Side-chain edits in a minibinder against EthD

The target was the ethyl tert-butyl ether degradation protein EthD.

Target sequence: MAGAKIVVLYPRPKDIEAFDRIYHDEHVPMVGEKMSHKTKVVISKVVASPQGEPPFHLVVELYYKSMADLQASAGSAGGKETVDHAHEISTGGAPIFLITEEETLTF

Starting minibinder: MSPKEELREVLREEIPFHPWLHLFFALYAVSEGDSPEALRKKYEEARDYVREDIKKTSGETRRRLERGLRILKKLYEEVR

None of these binders was made or assayed, so every structure and binding effect described here is a prediction.

Candidate 1, F25->N + Y49->W, was favored by the calculation over the starting design. On the binder's second helix, F25 had rested against target M67, L70 and Q71, whereas the smaller, polar asparagine touched only Q71. On the third helix, Y49 had merely grazed target G75, S76 and A77, and the broader tryptophan lay against A77 and K80. Either a polar partner for the glutamine or the larger ring could have supplied the gain. Both edits were kept, and this design became the reference.

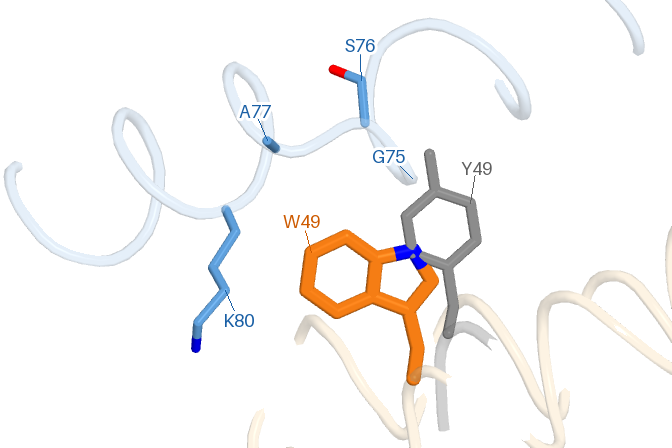
Y49->W near target G75, S76, A77 and K80, with the old side chain gray, the new one orange and target residues blue. Here and below, any dashes link polar atoms that lie close in one sampled model; the description keeps to bonds found in a majority of the models.

Candidate 2, F17->Y, was predicted to be strongly deleterious. F17, on the binder's second helix, had occupied a nonpolar patch formed by target A74, V83, F97 and I99. Tyrosine kept only V83 and F97, and a salt bridge from binder D53 to target K80 also disappeared. Tyrosine adds just a hydroxyl, which suggests that the patch had little room for it or no way to satisfy it.

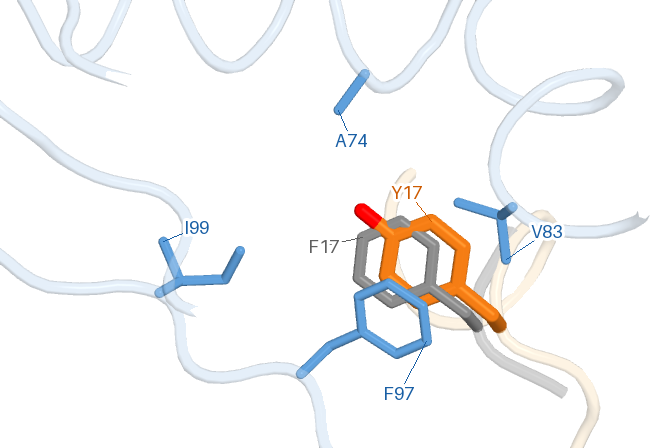
F17->Y with target A74, V83, F97 and I99.

Candidate 3, L21->F, was predicted to be about neutral. Binder L21, one helical turn beyond F17, had touched target A74, and the ring also reached L70, Q71, G75 and I99. Binder F17, however, lost target I99, and the D53 salt bridge was absent. Gains and losses may have cancelled, so wider contact at one position need not improve the whole. The reference kept its leucine.

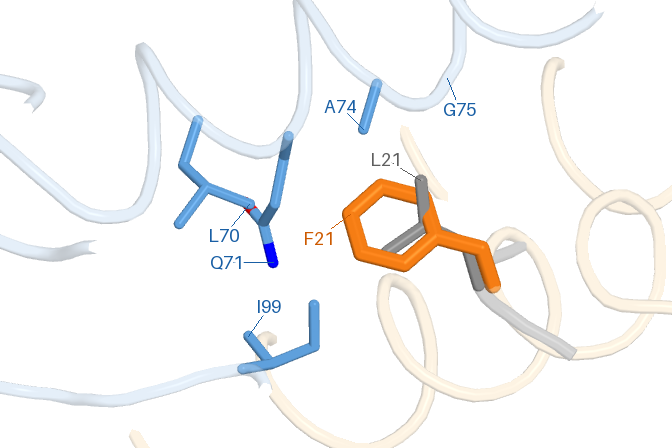
L21->F with target L70, Q71, A74, G75 and I99.

Candidate 4, F17->Y + Y28->F, was heavily disfavored by the calculation. No reliable binding arrangement emerged, so the new contacts were unknown. The pair added a hydroxyl at the nonpolar patch and removed the one through which binder Y28, farther along the same helix, had hydrogen-bonded to target E101. F17->Y had already been costly alone, leaving the share of Y28->F unclear.

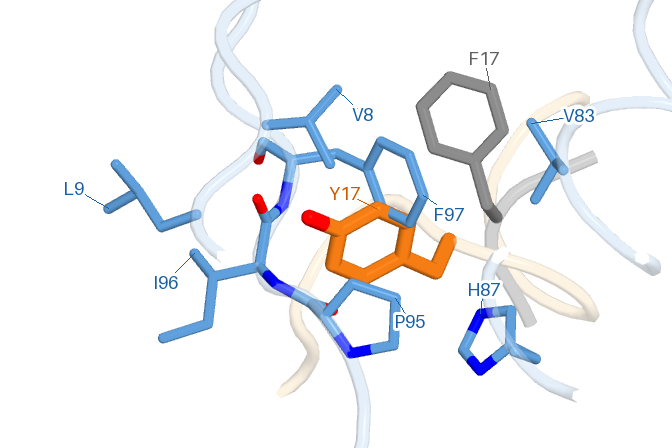
F17->Y, with the variant laid onto the earlier design's pose, near target V83, H87 and F97.

In candidate 5, L21->D + F24->L was expected to hurt badly. Binder L21 had contacted target A74 and binder F24 had contacted I99, both nonpolar partners. The variant could not be placed on the target with confidence. Burying an aspartate's charge is generally expensive, and leucine has less reach than phenylalanine, so either edit might have been responsible.

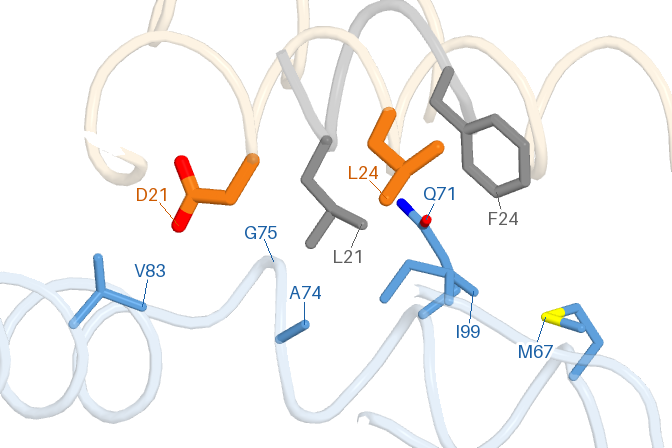
L21->D + F24->L near target M67, Q71, A74 and I99.

Candidate 6, F17->I + H22->L, was also predicted to be highly deleterious. Its position on the target was uncertain. Isoleucine took the aromatic ring away from the patch around target V83 and F97, while leucine could not reproduce the hydrogen bond from binder H22 to the backbone of target G75. Both losses were plausible causes.

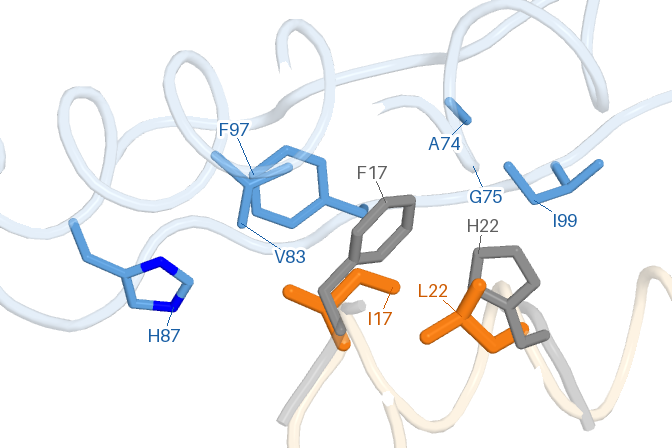
F17->I + H22->L near target A74, G75, V83 and F97.

Candidate 7, H18->F + L21->M, was expected to help. Binder H18 had hydrogen-bonded to the backbone of target G75 and leaned against G75 and K80. Phenylalanine gave up that bond but covered G75, K80 and the loop residue S76. The flexible methionine at binder position 21 kept target A74 and extended to Q71 and I99. Together they apparently offered enough nonpolar surface to outweigh the lost bond, the loss of the D53 salt bridge and F17's withdrawal from target I99. Neither edit was tested alone, and both entered the new reference.

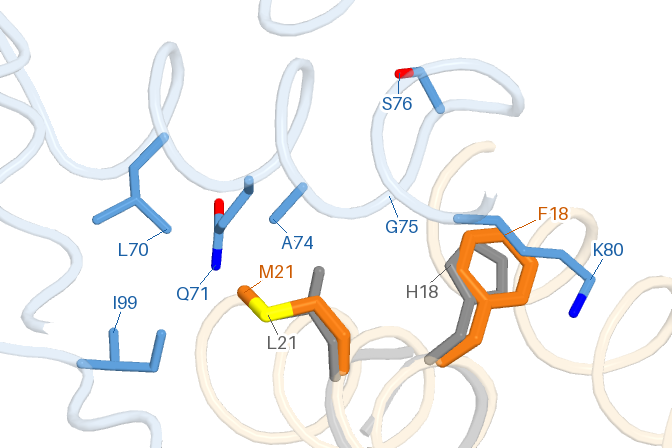
H18->F + L21->M with target Q71, A74, G75, S76, K80 and I99.

The calculation strongly disfavored candidate 8, F24->Q + N25->F. It yielded no trustworthy complex. In the reference, binder F24 lay against target I99 and binder N25 hydrogen-bonded to target Q71. The edits put an amide next to the isoleucine and a nonpolar ring next to the glutamine, probably a poorer chemical match at both sites.

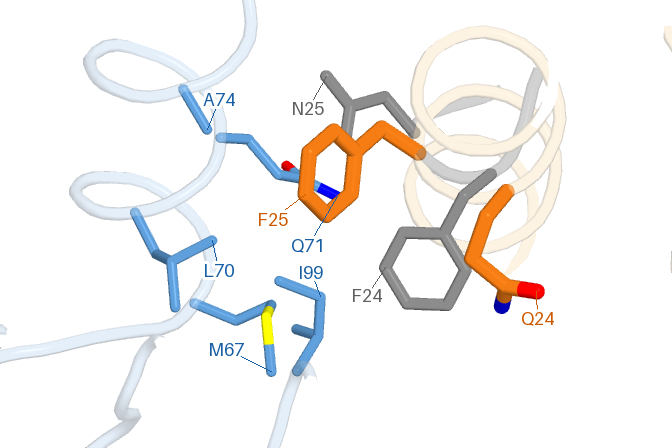
F24->Q + N25->F near target M67, L70, Q71 and I99.

Candidate 9, N25->Y + Y28->M, was expected to hurt considerably. Here too the binder's placement was unresolved. Tyrosine was much bulkier than the asparagine that had bonded to target Q71. Methionine might have suited target M67, which Y28 had touched, but it had no hydroxyl to offer E101. Disturbing both polar pairings may explain the result.

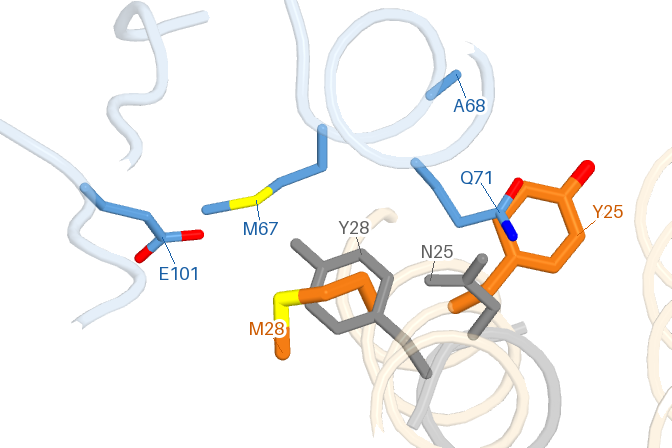
N25->Y + Y28->M near target M67, Q71 and E101.

Candidate 10, F17->Y + F18->G, was predicted to be severely deleterious. The model gave no dependable view of its interface. Besides repeating the costly tyrosine, it removed the binder side chain that had covered target G75, S76 and K80. Glycine also tends to destabilize helices, although its own effect could not be separated here.

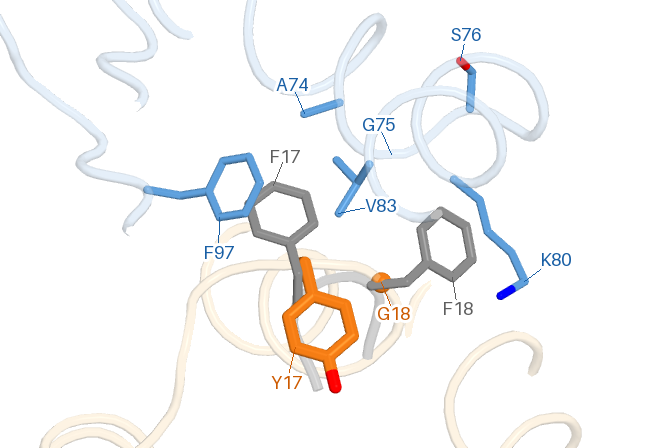
F17->Y + F18->G, with the variant laid onto the earlier design's pose, near target G75, S76, K80, V83 and F97.

Candidate 11, H22->Y + N25->F, was disfavored by a wide margin in the calculation. Like the histidine before it, binder Y22 touched target G75 and hydrogen-bonded to its backbone. Binder F25 regained target M67 and L70 but could not hydrogen-bond to Q71. Nearby, binder F17 lost target A74, F18 lost S76, and M21 traded Q71 for G75. The two larger rings may have shifted the helix out of its best fit.

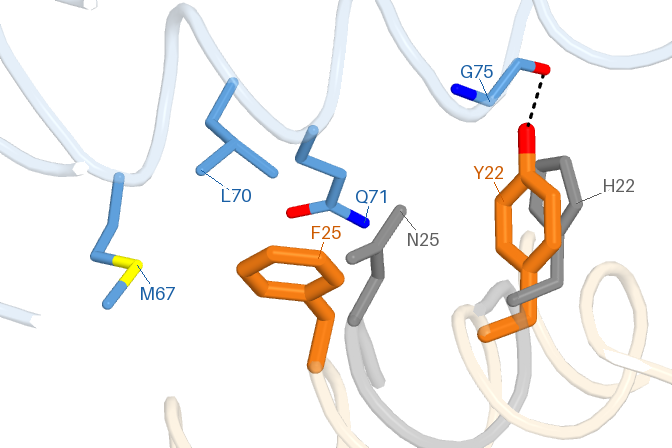
H22->Y + N25->F with target M67, L70, Q71 and G75.

For candidate 12, F17->L + F24->H, the predicted effect was markedly deleterious. No convincing bound structure was found. Leucine offered less surface than binder F17 had presented to target A74, V83 and F97, and histidine brought a polar ring to the position facing target I99. The pair presumably weakened the nonpolar part of the interface.

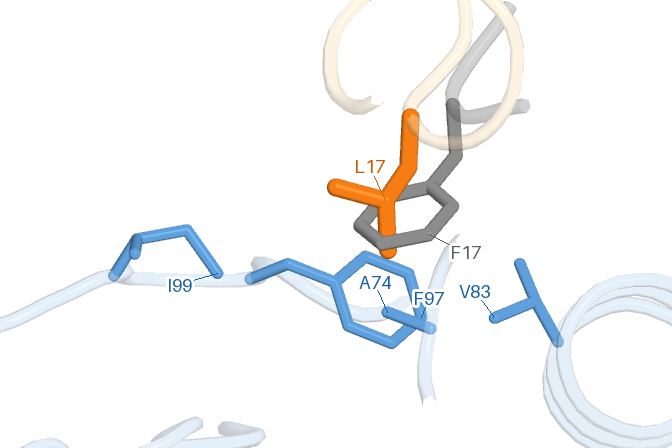
F17->L with target A74, V83, F97 and I99.

Candidate 13, M21->I + N25->D, was expected to hurt a great deal. The shorter, branched isoleucine kept target A74 and I99 but no longer reached Q71. Aspartate still touched Q71 without hydrogen-bonding to it, and binder K42 lost its bond to that residue as well. The changes converged on one target glutamine, suggesting that the fit around it mattered.

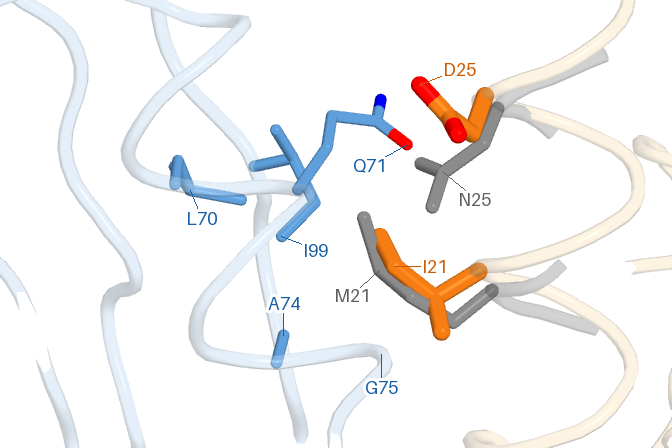
M21->I + N25->D with target Q71, A74 and I99.

Candidate 14, K42->H, was predicted to be beneficial. From the binder's third helix, K42 had hydrogen-bonded to target Q71, whereas histidine simply rested against it. Binder N25 now engaged Q71 more fully, with added hydrogen bonds involving the backbone of each residue. The compact ring may have let that pair settle together, enough to offset a new approach of like charges between binder E32 and target E101. This single edit was carried forward into the reference.

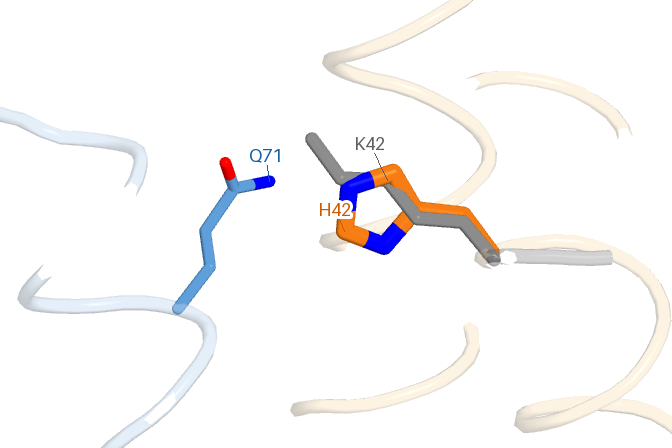
K42->H beside target Q71.

Candidate 15, N25->S + Y28->F, was disfavored by the calculation. Serine still touched target Q71 but made none of the asparagine's hydrogen bonds, and binder H42 lost contact with Q71. Phenylalanine kept target M67 but let go of E101. Binder M21 picked up target L70, which apparently did not make up for the missing polar interactions.

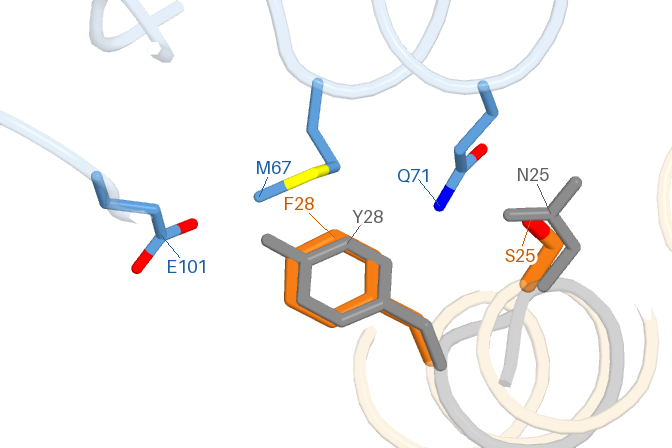
N25->S + Y28->F with target M67, Q71 and E101.

Candidate 16, Y28->F alone, was likewise expected to hurt. The ring stayed against target M67, while both the contact and the hydrogen bond with target E101 vanished. The design ranked lower even though binder E32 was no longer close to that glutamate. Since only a hydroxyl had been removed, its bond to E101 was probably valuable, and this edit could account for at least part of candidate 15's decline.

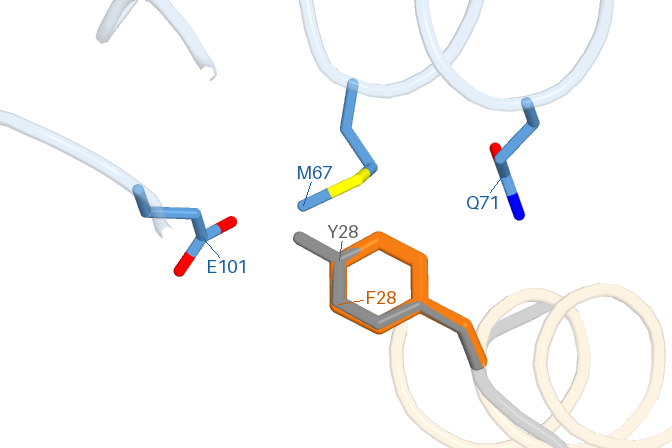
Y28->F with target M67, Q71 and E101.

Candidate 17, F17->V + N25->D, was predicted to be sharply deleterious. Valine kept target V83 and F97 and exchanged A74 for H87. Aspartate retained a side-chain hydrogen bond to target Q71, but the bonds involving backbone atoms were lost. These modest contact changes did not fully explain so large a drop, though a small valine may have underfilled the patch and the new charge may have been costly to bury.

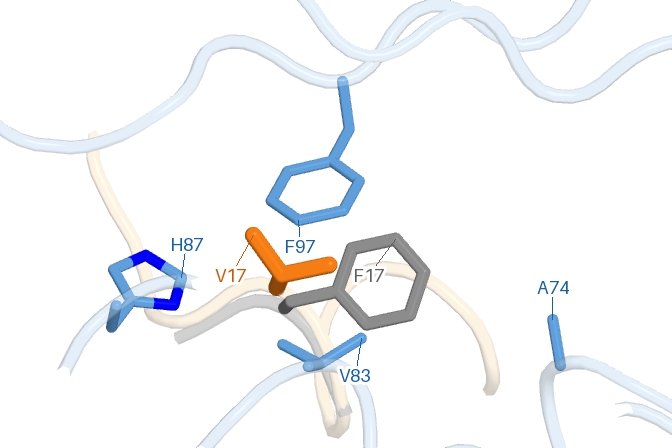
F17->V with target A74, V83, H87 and F97.

Candidate 18, F18->A + N25->H, was strongly disfavored by the calculation. Its binding geometry could not be established. Alanine left only a methyl where binder F18 had spanned target G75, S76 and K80, and histidine, though polar, differed in size and shape from the asparagine paired with target Q71. Either change could have undermined the fit.

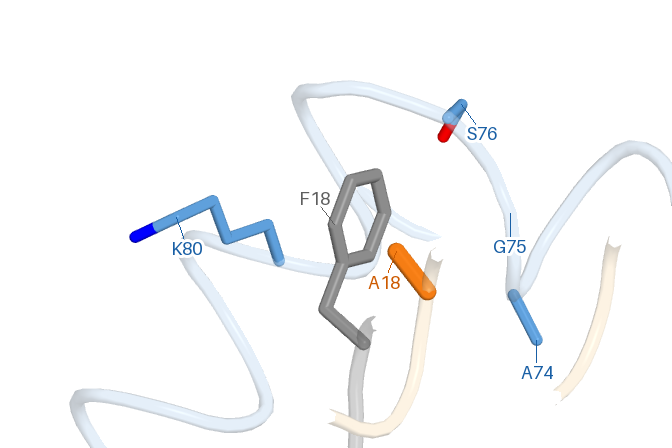
F18->A with target A74, G75, S76 and K80.

The best design overall was candidate 14, which carried H18->F + L21->M + F25->N + K42->H + Y49->W. It ranked far above the starting design, and its interface was predicted with confidence.

Final minibinder: MSPKEELREVLREEIPFFPWMHLFNALYAVSEGDSPEALRKHYEEARDWVREDIKKTSGETRRRLERGLRILKKLYEEVR

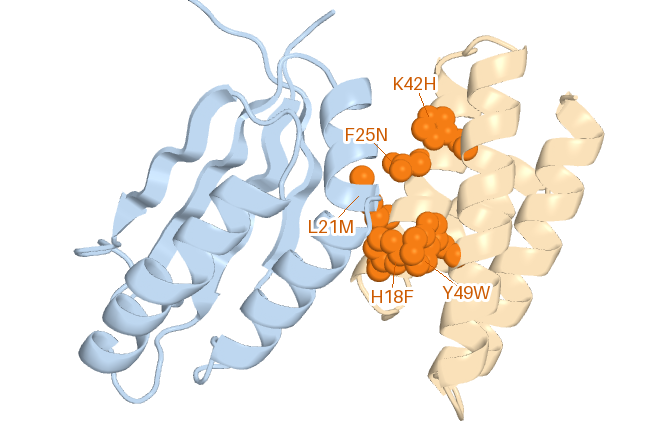
The whole final complex, with the target pale blue, the binder pale orange and side chains that differ from the start as orange spheres.

The predictions favored a binder whose second helix carried most of the interface, with large nonpolar side chains along one stretch. Binder F17 covered target A74, V83 and F97, while W20, M21 and F24 gathered around target I99. Phenylalanine was the preferred choice at binder position 17: tyrosine was deleterious alone, and smaller aliphatic residues appeared only in disfavored pairs. Position 21 accommodated leucine, phenylalanine or methionine, the last favored together with F18 over target G75, S76 and K80. W49 arrived in a favored pair but was not among the final contacts, so its value remained uncertain.

The predictions also favored specific polar partners: binder H22 for the backbone of target G75, N25 for target Q71 with H42 alongside, and Y28 for target E101, with its ring against M67. They argued against adding a hydroxyl at binder position 17 or removing the one at 28. With less certainty, because the edits came in pairs, they also argued against shrinking F18, putting aspartate or isoleucine at 21, making position 24 smaller or polar, and replacing H22 or N25.